# Side-chain replacements in a nanobody designed against a Bradyrhizobium DUF2188 protein

The target, a DUF2188 domain-containing protein from Bradyrhizobium, has the sequence: MAEITHFIALSYDRTDGELVPGRQSKCASPAAAIEHAKHLWKTFGHAGAAAIVRTGHPETKTTVLRTYGMVPNDLKQEPPPAPPFQ

The starting nanobody (VHH) has the sequence: EVQLVESGGGVVQPGGSLRLSCAASGSISNIDVMAWYRQAPGKQRELVALITDGGQILSADSVKGRFTISRVNAKDTVYLQMNSLRPEDTALYYCYMAGEVGDKLKEYWGQGTLVTVSS

The two are predicted to dock like this:
Amino acid sequence: MAEITHFIALSYDRTDGELVPGRQSKCASPAAAIEHAKHLWKTFGHAGAAAIVRTGHPETKTTVLRTYGMVPNDLKQEPPPAPPFQ
Amino acid sequence: EVQLVESGGGVVQPGGSLRLSCAASGSISNIDVMAWYRQAPGKQRELVALITDGGQILSADSVKGRFTISRVNAKDTVYLQMNSLRPEDTALYYCYMAGEVGDKLKEYWGQGTLVTVSS
Repeated sequence: MAEITHFIALSYDRTDGELVPGRQSKCASPAAAIEHAKHLWKTFGHAGAAAIVRTGHPETKTTVLRTYGMVPNDLKQEPPPAPPFQ
Repeated sequence: EVQLVESGGGVVQPGGSLRLSCAASGSISNIDVMAWYRQAPGKQRELVALITDGGQILSADSVKGRFTISRVNAKDTVYLQMNSLRPEDTALYYCYMAGEVGDKLKEYWGQGTLVTVSS
């Protein structure tokens, strides 16, 4: 009951030859995340996109639902740090 | 019209086993996700287990080691093998599928099948 599930769509773009993650979008369901990832790739033209689910407490786990285009091989690793403030 | 048809629910003693089945009765071009959710009385619906087209599996911590999700793509069918059942597993179990119909990603829910774990 303390476990939290997040469905997320991610975009990826190539910057100086490297595949760099973009913004994350929280979605209400697996279908919503997959559809949003498809739009990020096909409609907005990102180099790649992924629909994922993150779950677990205390350990967060990432499961890939679907990918489009170019995505990193290590999507299941800890998510990258928050965008630079920073 | 796509309908998900669940079966396999029932009443079982603690420690017992049940196998839930769910099949799509229409045409879905590609089913990206099959899953089982459950809702106990007075609680919010929660994800129990999920399996992707590529075979990746996610299970809730509360059911790991006891429940196993599987799918047979040729039959558009998903299963949930439930072992070592406990009273807290009592719930209405819903089948979920997300797949393409035409150019659109659609999601479908079953009507639910009741699982009661009681002496």

Residues are numbered sequentially along each chain, without an antibody numbering scheme. The site combines a target helix bearing P30, A31 and I34 with neighbouring strands bearing V53, T55 and L65. Initially, the binder's CDR1 and CDR3 lie against the helix, its CDR2 rests on the strands, and its framework approaches target E3.

All structures and changes in binding described here are computed, and none is measured. Each mutant is made from, and compared with, the best design so far, called the template.

## 1. Positions 50, 96 and 98

With L50->V + Y96->N + A98->M, the modelled interface deteriorates sharply. In the template, binder L50 lies against target L65, while binder Y96 and A98 cover target P30 and A31, with Y96 also hydrogen-bonding to the A31 backbone. The mutant has no reliable binding pose. Shortening two side chains and enlarging a third plausibly spoils the fit, although their effects cannot be separated.

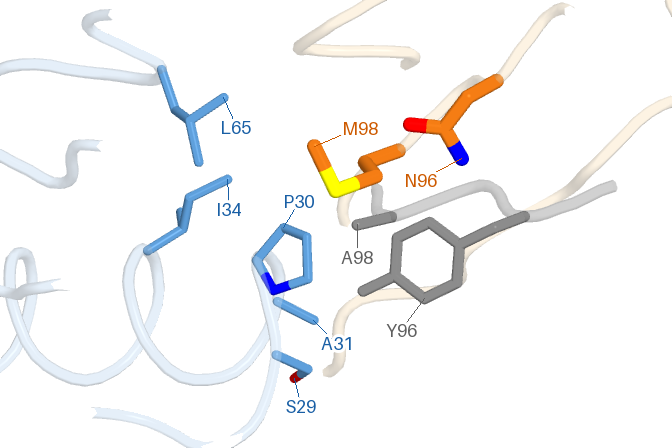
A98->M and Y96->N near target P30, A31 and I34, with old side chains in gray, new ones in orange and target residues in blue. Throughout, dashed lines are the polar contacts of just the one model drawn; the text counts only contacts that most of the models share.

## 2. Position 56

The Q56->R mutant is predicted to bind more tightly and becomes the template. In CDR2, glutamine only grazes target T63, V64 and K76, whereas arginine settles against V64. Binder V33 also gains contact with target L65. The longer side chain probably helps by turning a marginal approach to the strand into a firm one.

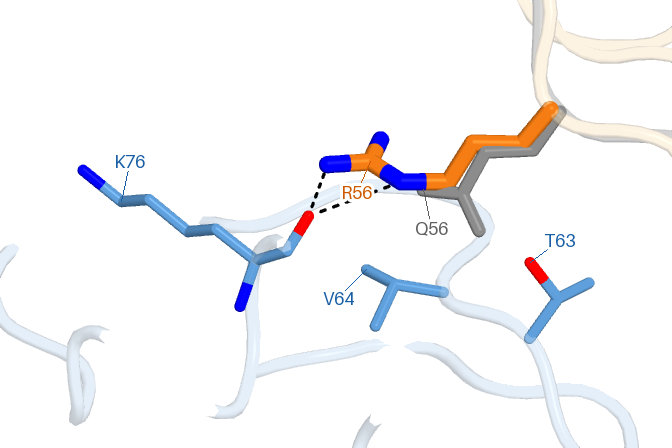
Q56->R beside target T63, V64 and K76.

## 3. Positions 50, 103 and 105

L50->K + D103->Q + L105->T is far inferior by the score, and no dependable pose emerges. The two binder leucines originally cover target L65 and the helix residues A31, I34 and E35, while the backbone of binder D103 hydrogen-bonds to target K38. Placing a charge and a short polar group against largely nonpolar surfaces is a likely cost, but no single replacement can be blamed.

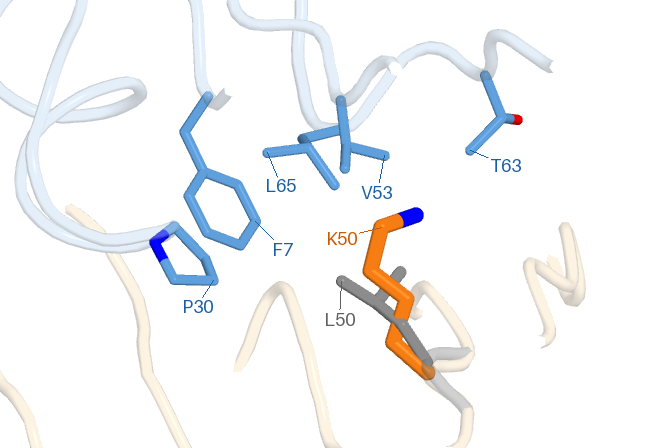
L50->K, with the mutant laid onto the template's pose, near target F7, P30, V53 and L65.

## 4. Position 106

K106->G leaves the modelled interface about as good as before, and the template is retained. This CDR3 lysine has no persistent target contact, and glycine merely brushes target A31. The backbone hydrogen bond from binder D103 to target K38 disappears, suggesting that neither it nor the lysine contributes much.

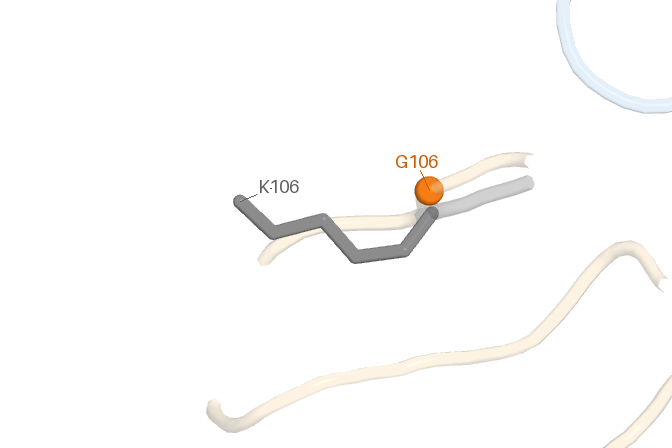
K106->G, with no target residue close enough to be drawn.

## 5. Positions 96, 105 and 107

Predicted binding is much weaker for Y96->F + L105->R + E107->H. All three CDR3 residues originally face the start of the target helix, where binder Y96 and E107 hydrogen-bond to target A31 and S29, respectively. The mutant docks differently, with the new side chains on target strand residues K61 to V64. Arginine and histidine form hydrogen bonds there, but these apparently do not compensate for leaving the helix.

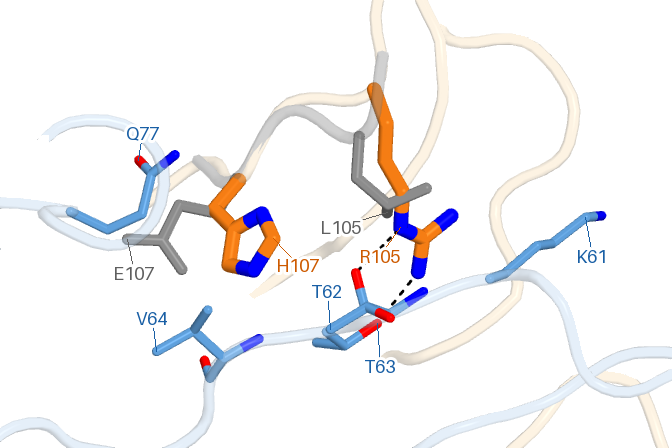
L105->R and E107->H, with the old binder laid onto the mutant's pose, near target K61, T62, T63 and V64.

## 6. Position 107

E107->L alone causes a large deterioration of the modelled interface, leaving the pose uncertain. The binder's glutamate hydrogen-bonds to target S29 and rests against A31. Leucine could supply nonpolar contact but cannot accept a hydrogen bond, which suggests that the polar interaction matters here.

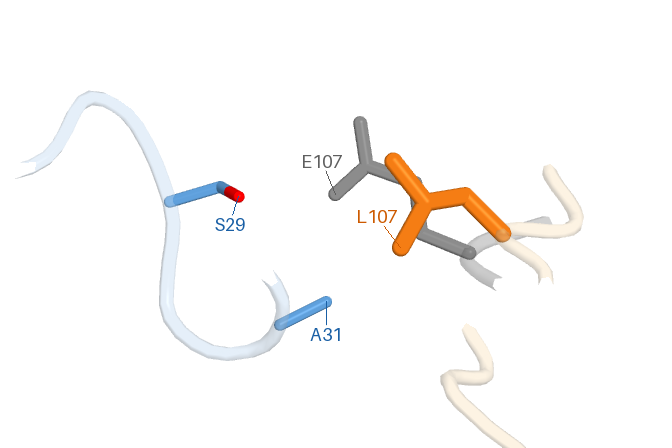
E107->L beside target S29 and A31.

## 7. Position 33

The V33->F mutant is predicted to bind far more weakly and cannot be placed with confidence. In CDR1, the compact valine sits against both target P30 and L65, where helix meets strand. An aromatic ring is probably too bulky to fit there without displacing the binder.

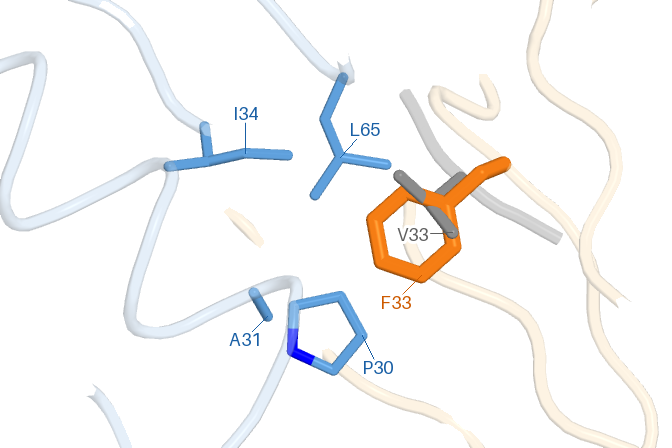
V33->F near target P30, A31, I34 and L65.

## 8. Positions 58 and 59

With L58->A + S59->D, the modelled interface improves, and both CDR2 replacements enter the template. Binder L58 now spans target T55, K61, T62 and T63, whereas alanine meets only T63. Binder S59 has a backbone hydrogen bond to target K61, while aspartate only skims target E3 and T55. Elsewhere, binder L47 gains target T5, and binder V33 loses target L65. Less bulk may let the nanobody seat better, though the contacts do not clearly explain the gain.

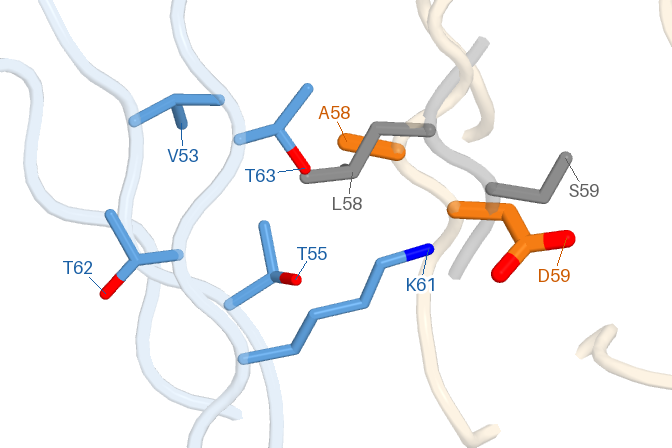
L58->A and S59->D near target V53, T55, K61 and T63.

## 9. Positions 33, 96 and 103

By the score, V33->L + Y96->L + D103->L is greatly inferior. Binder L33 keeps the contact with target P30, and position 103 remains marginal to target K38. Binder L96, however, scarcely reaches P30 and lacks the tyrosine's hydrogen bond to target A31. Binder E100 also loses its salt bridge with target R66, while binder R56 gains target Q77. Loss of the tyrosine is a plausible cause, but it is not isolated.

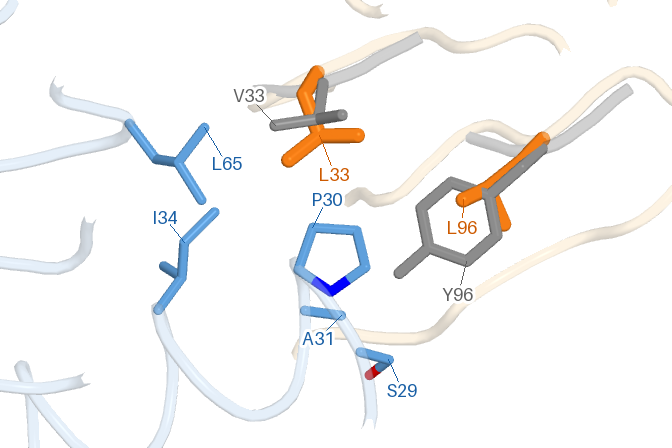
V33->L and Y96->L near target P30, A31, I34 and L65.

## 10. Position 59

The reversion D59->S makes no appreciable difference to predicted binding, so the template keeps its aspartate. The faint contact with target T55 persists and that with target E3 vanishes. Since serine serves about equally well, the improvement in mutant 8 is most reasonably assigned to L58->A.

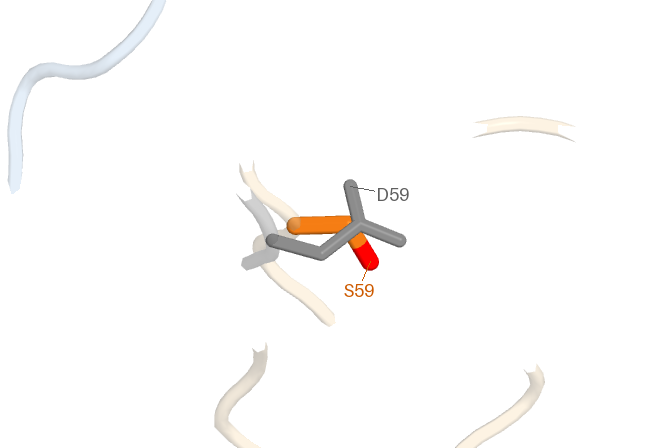
D59->S, with no target residue near enough to be drawn.

## 11. Positions 100, 106 and 107

E100->H + K106->G + E107->D is superior by the score, and all three CDR3 replacements pass into the template. Binder H100 gives up the glutamate's salt bridge with target R66, and binder G106 again only brushes target A31. Binder D107 loses contact with A31 but preserves the hydrogen bond to target S29, while binder L50 gains target V53. A shorter acid may draw the surfaces together. K106->G alone was neutral earlier, but the credit cannot be divided with certainty.

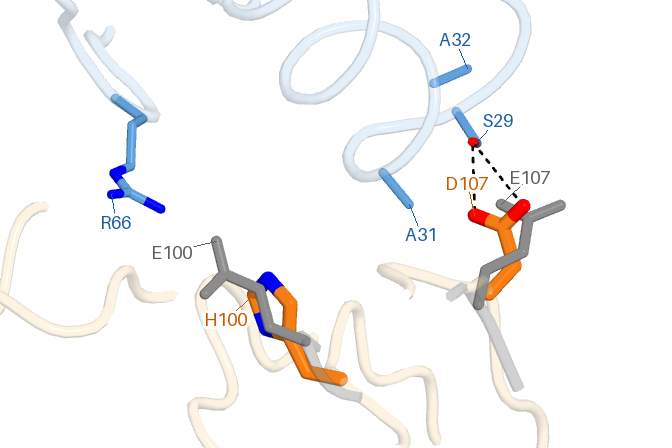
E107->D and E100->H near target S29, A31, A32 and R66.

## 12. Position 96

On making Y96->W, the modelled interface deteriorates severely. Tryptophan lies against target P30 and A31 but does not reproduce the tyrosine's hydrogen bond to the A31 backbone. Binder D32, V33 and L50 also lose their contacts with target I34, P30 and V53, respectively. The larger ring seems both to forfeit a polar anchor and to hold its neighbours off the target.

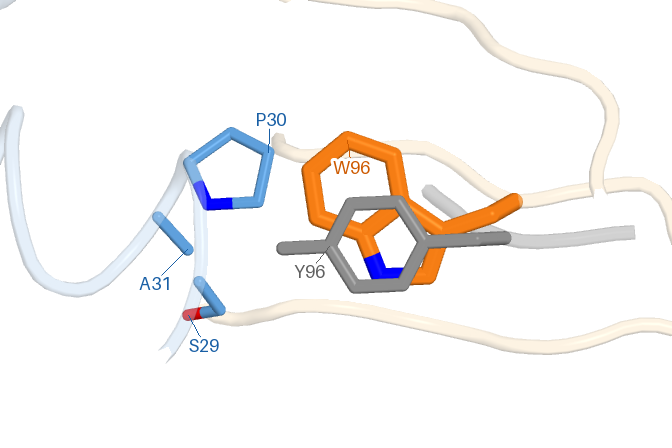
Y96->W beside target S29, P30 and A31.

## 13. Positions 33 and 96

The V33->Y + Y96->E mutant is predicted to bind more weakly. Binder E96 hardly reaches target P30 and A31, but binder Y33 covers both, extends to target I34 and L65, and takes over the hydrogen bond to the A31 backbone.

The pose shifts: binder L47, L50 and D61 gain contacts with target F7, P30 and G56, while binder L50, R56 and D61 lose their links to target V53, V64 and E3. The relocated tyrosine may partly substitute for the original, with the vacated space perhaps admitting a ring at position 33.

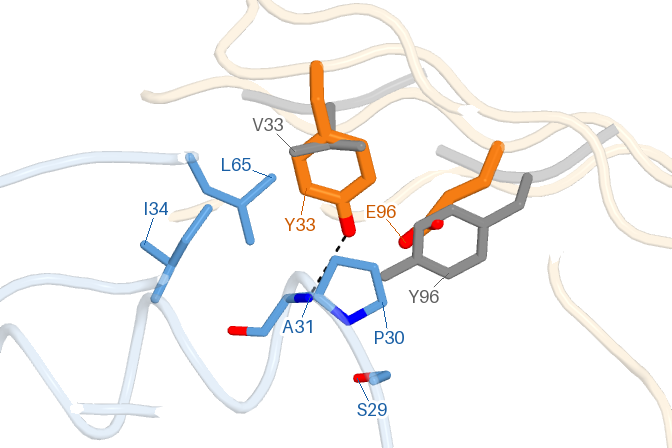
V33->Y and Y96->E near target P30, A31, I34 and L65.

## 14. Positions 54 and 55

Predicted binding is essentially unchanged by G54->D + G55->A, which is not carried forward. Both CDR2 glycines only skim target P79. The new aspartate has no lasting contact, the alanine grazes target P80, and binder R56 loses a hydrogen bond to the backbone of target Q77. This edge of the interface appears tolerant.

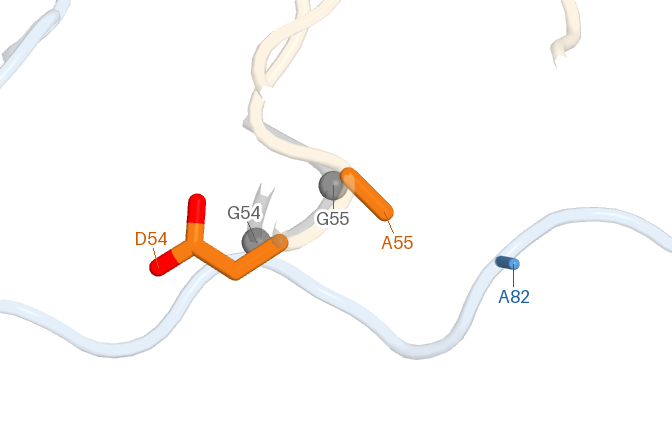
G55->A and G54->D near target A82.

## 15. Positions 52 and 106

T52->H + G106->M yields a mutant predicted to bind much more weakly. Binder H52 lies on target L65, as threonine does, and binder M106 stays as marginal to target A31 as glycine. Binder R56 gains target T63, while binder S62 loses a hydrogen bond to target E3. These modest differences do not explain so large a decline. Crowding by histidine is conceivable, since position 106 tolerates a long lysine, but remains unproven.

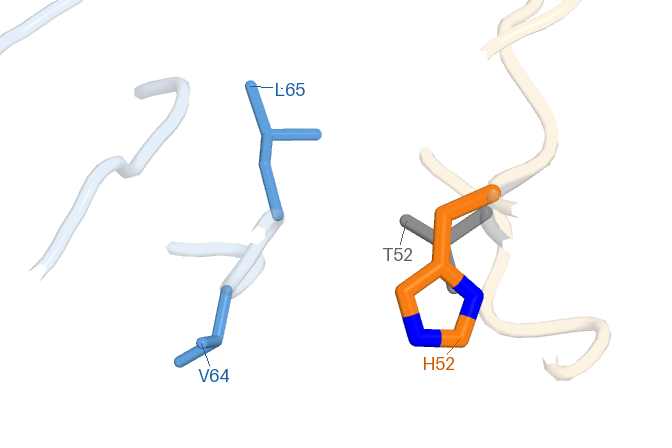
T52->H beside target V64 and L65.

## 16. Positions 30 and 56

N30->S + R56->N is level with the template by the score and is not adopted. Binder position 30 has no stable target contact with either residue. Binder R56 lies against target V64 and P79 and hydrogen-bonds to the Q77 backbone, whereas asparagine hydrogen-bonds to the V64 backbone. Engaging V64 by either means may therefore matter more than positive charge.

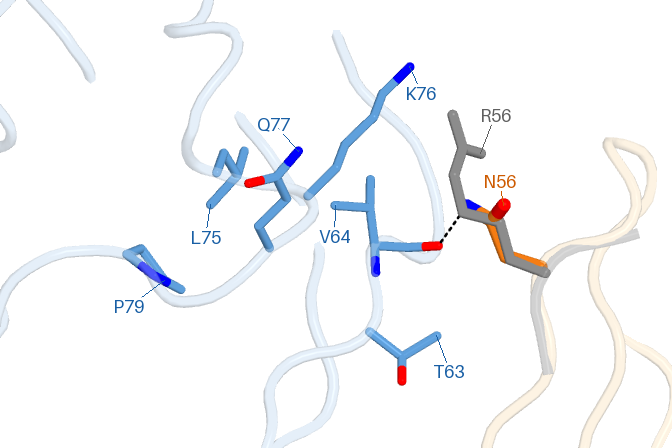
R56->N near target V64, K76, Q77 and P79.

## The resulting design and the demands of the site

The best design is mutant 11, which carries Q56->R + L58->A + S59->D + E100->H + K106->G + E107->D. It has a confidently modelled interface and is predicted to bind far more tightly than the starting nanobody.

Its sequence is: EVQLVESGGGVVQPGGSLRLSCAASGSISNIDVMAWYRQAPGKQRELVALITDGGRIADADSVKGRFTISRVNAKDTVYLQMNSLRPEDTALYYCYMAGHVGDKLGDYWGQGTLVTVSS

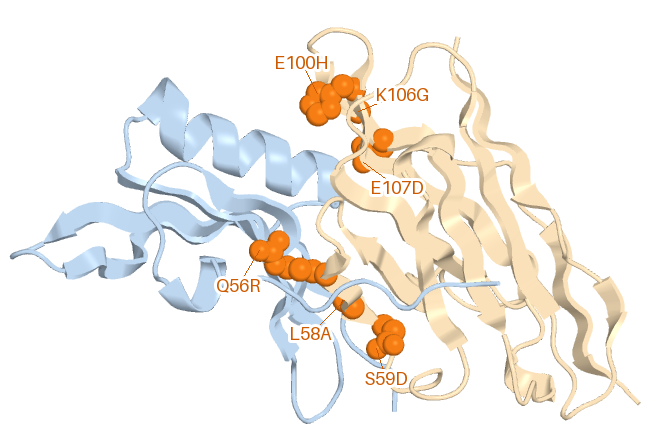
The whole final complex, with the target in pale blue, the binder in pale orange and side chains that differ from the start as orange spheres.

At the start of the target helix, the predictions favor tyrosine at binder position 96, covering P30 and hydrogen-bonding to the A31 backbone, with a compact valine at 33 and an acid at 107 to engage target S29. Binder A98 and L105 complete the nonpolar cover of the helix, and binder D32 pairs with target R66, although none of these three is tested alone.

On the strands, the favored design keeps binder L50 and T52 against target L65, both likewise changed only in combination. It places a small residue at 58 against target T63 and, at 56, a side chain that engages target V64, such as arginine or asparagine. Binder positions 30, 54, 55 and 59 appear permissive, and 106 accepts lysine or glycine.

The predictions argue against crowding target P30 with phenylalanine at binder position 33 or tryptophan at 96, and against giving up the hydrogen bonds to target S29 and A31. On this surface, they favor close fit and well-placed polar groups over added hydrophobic bulk.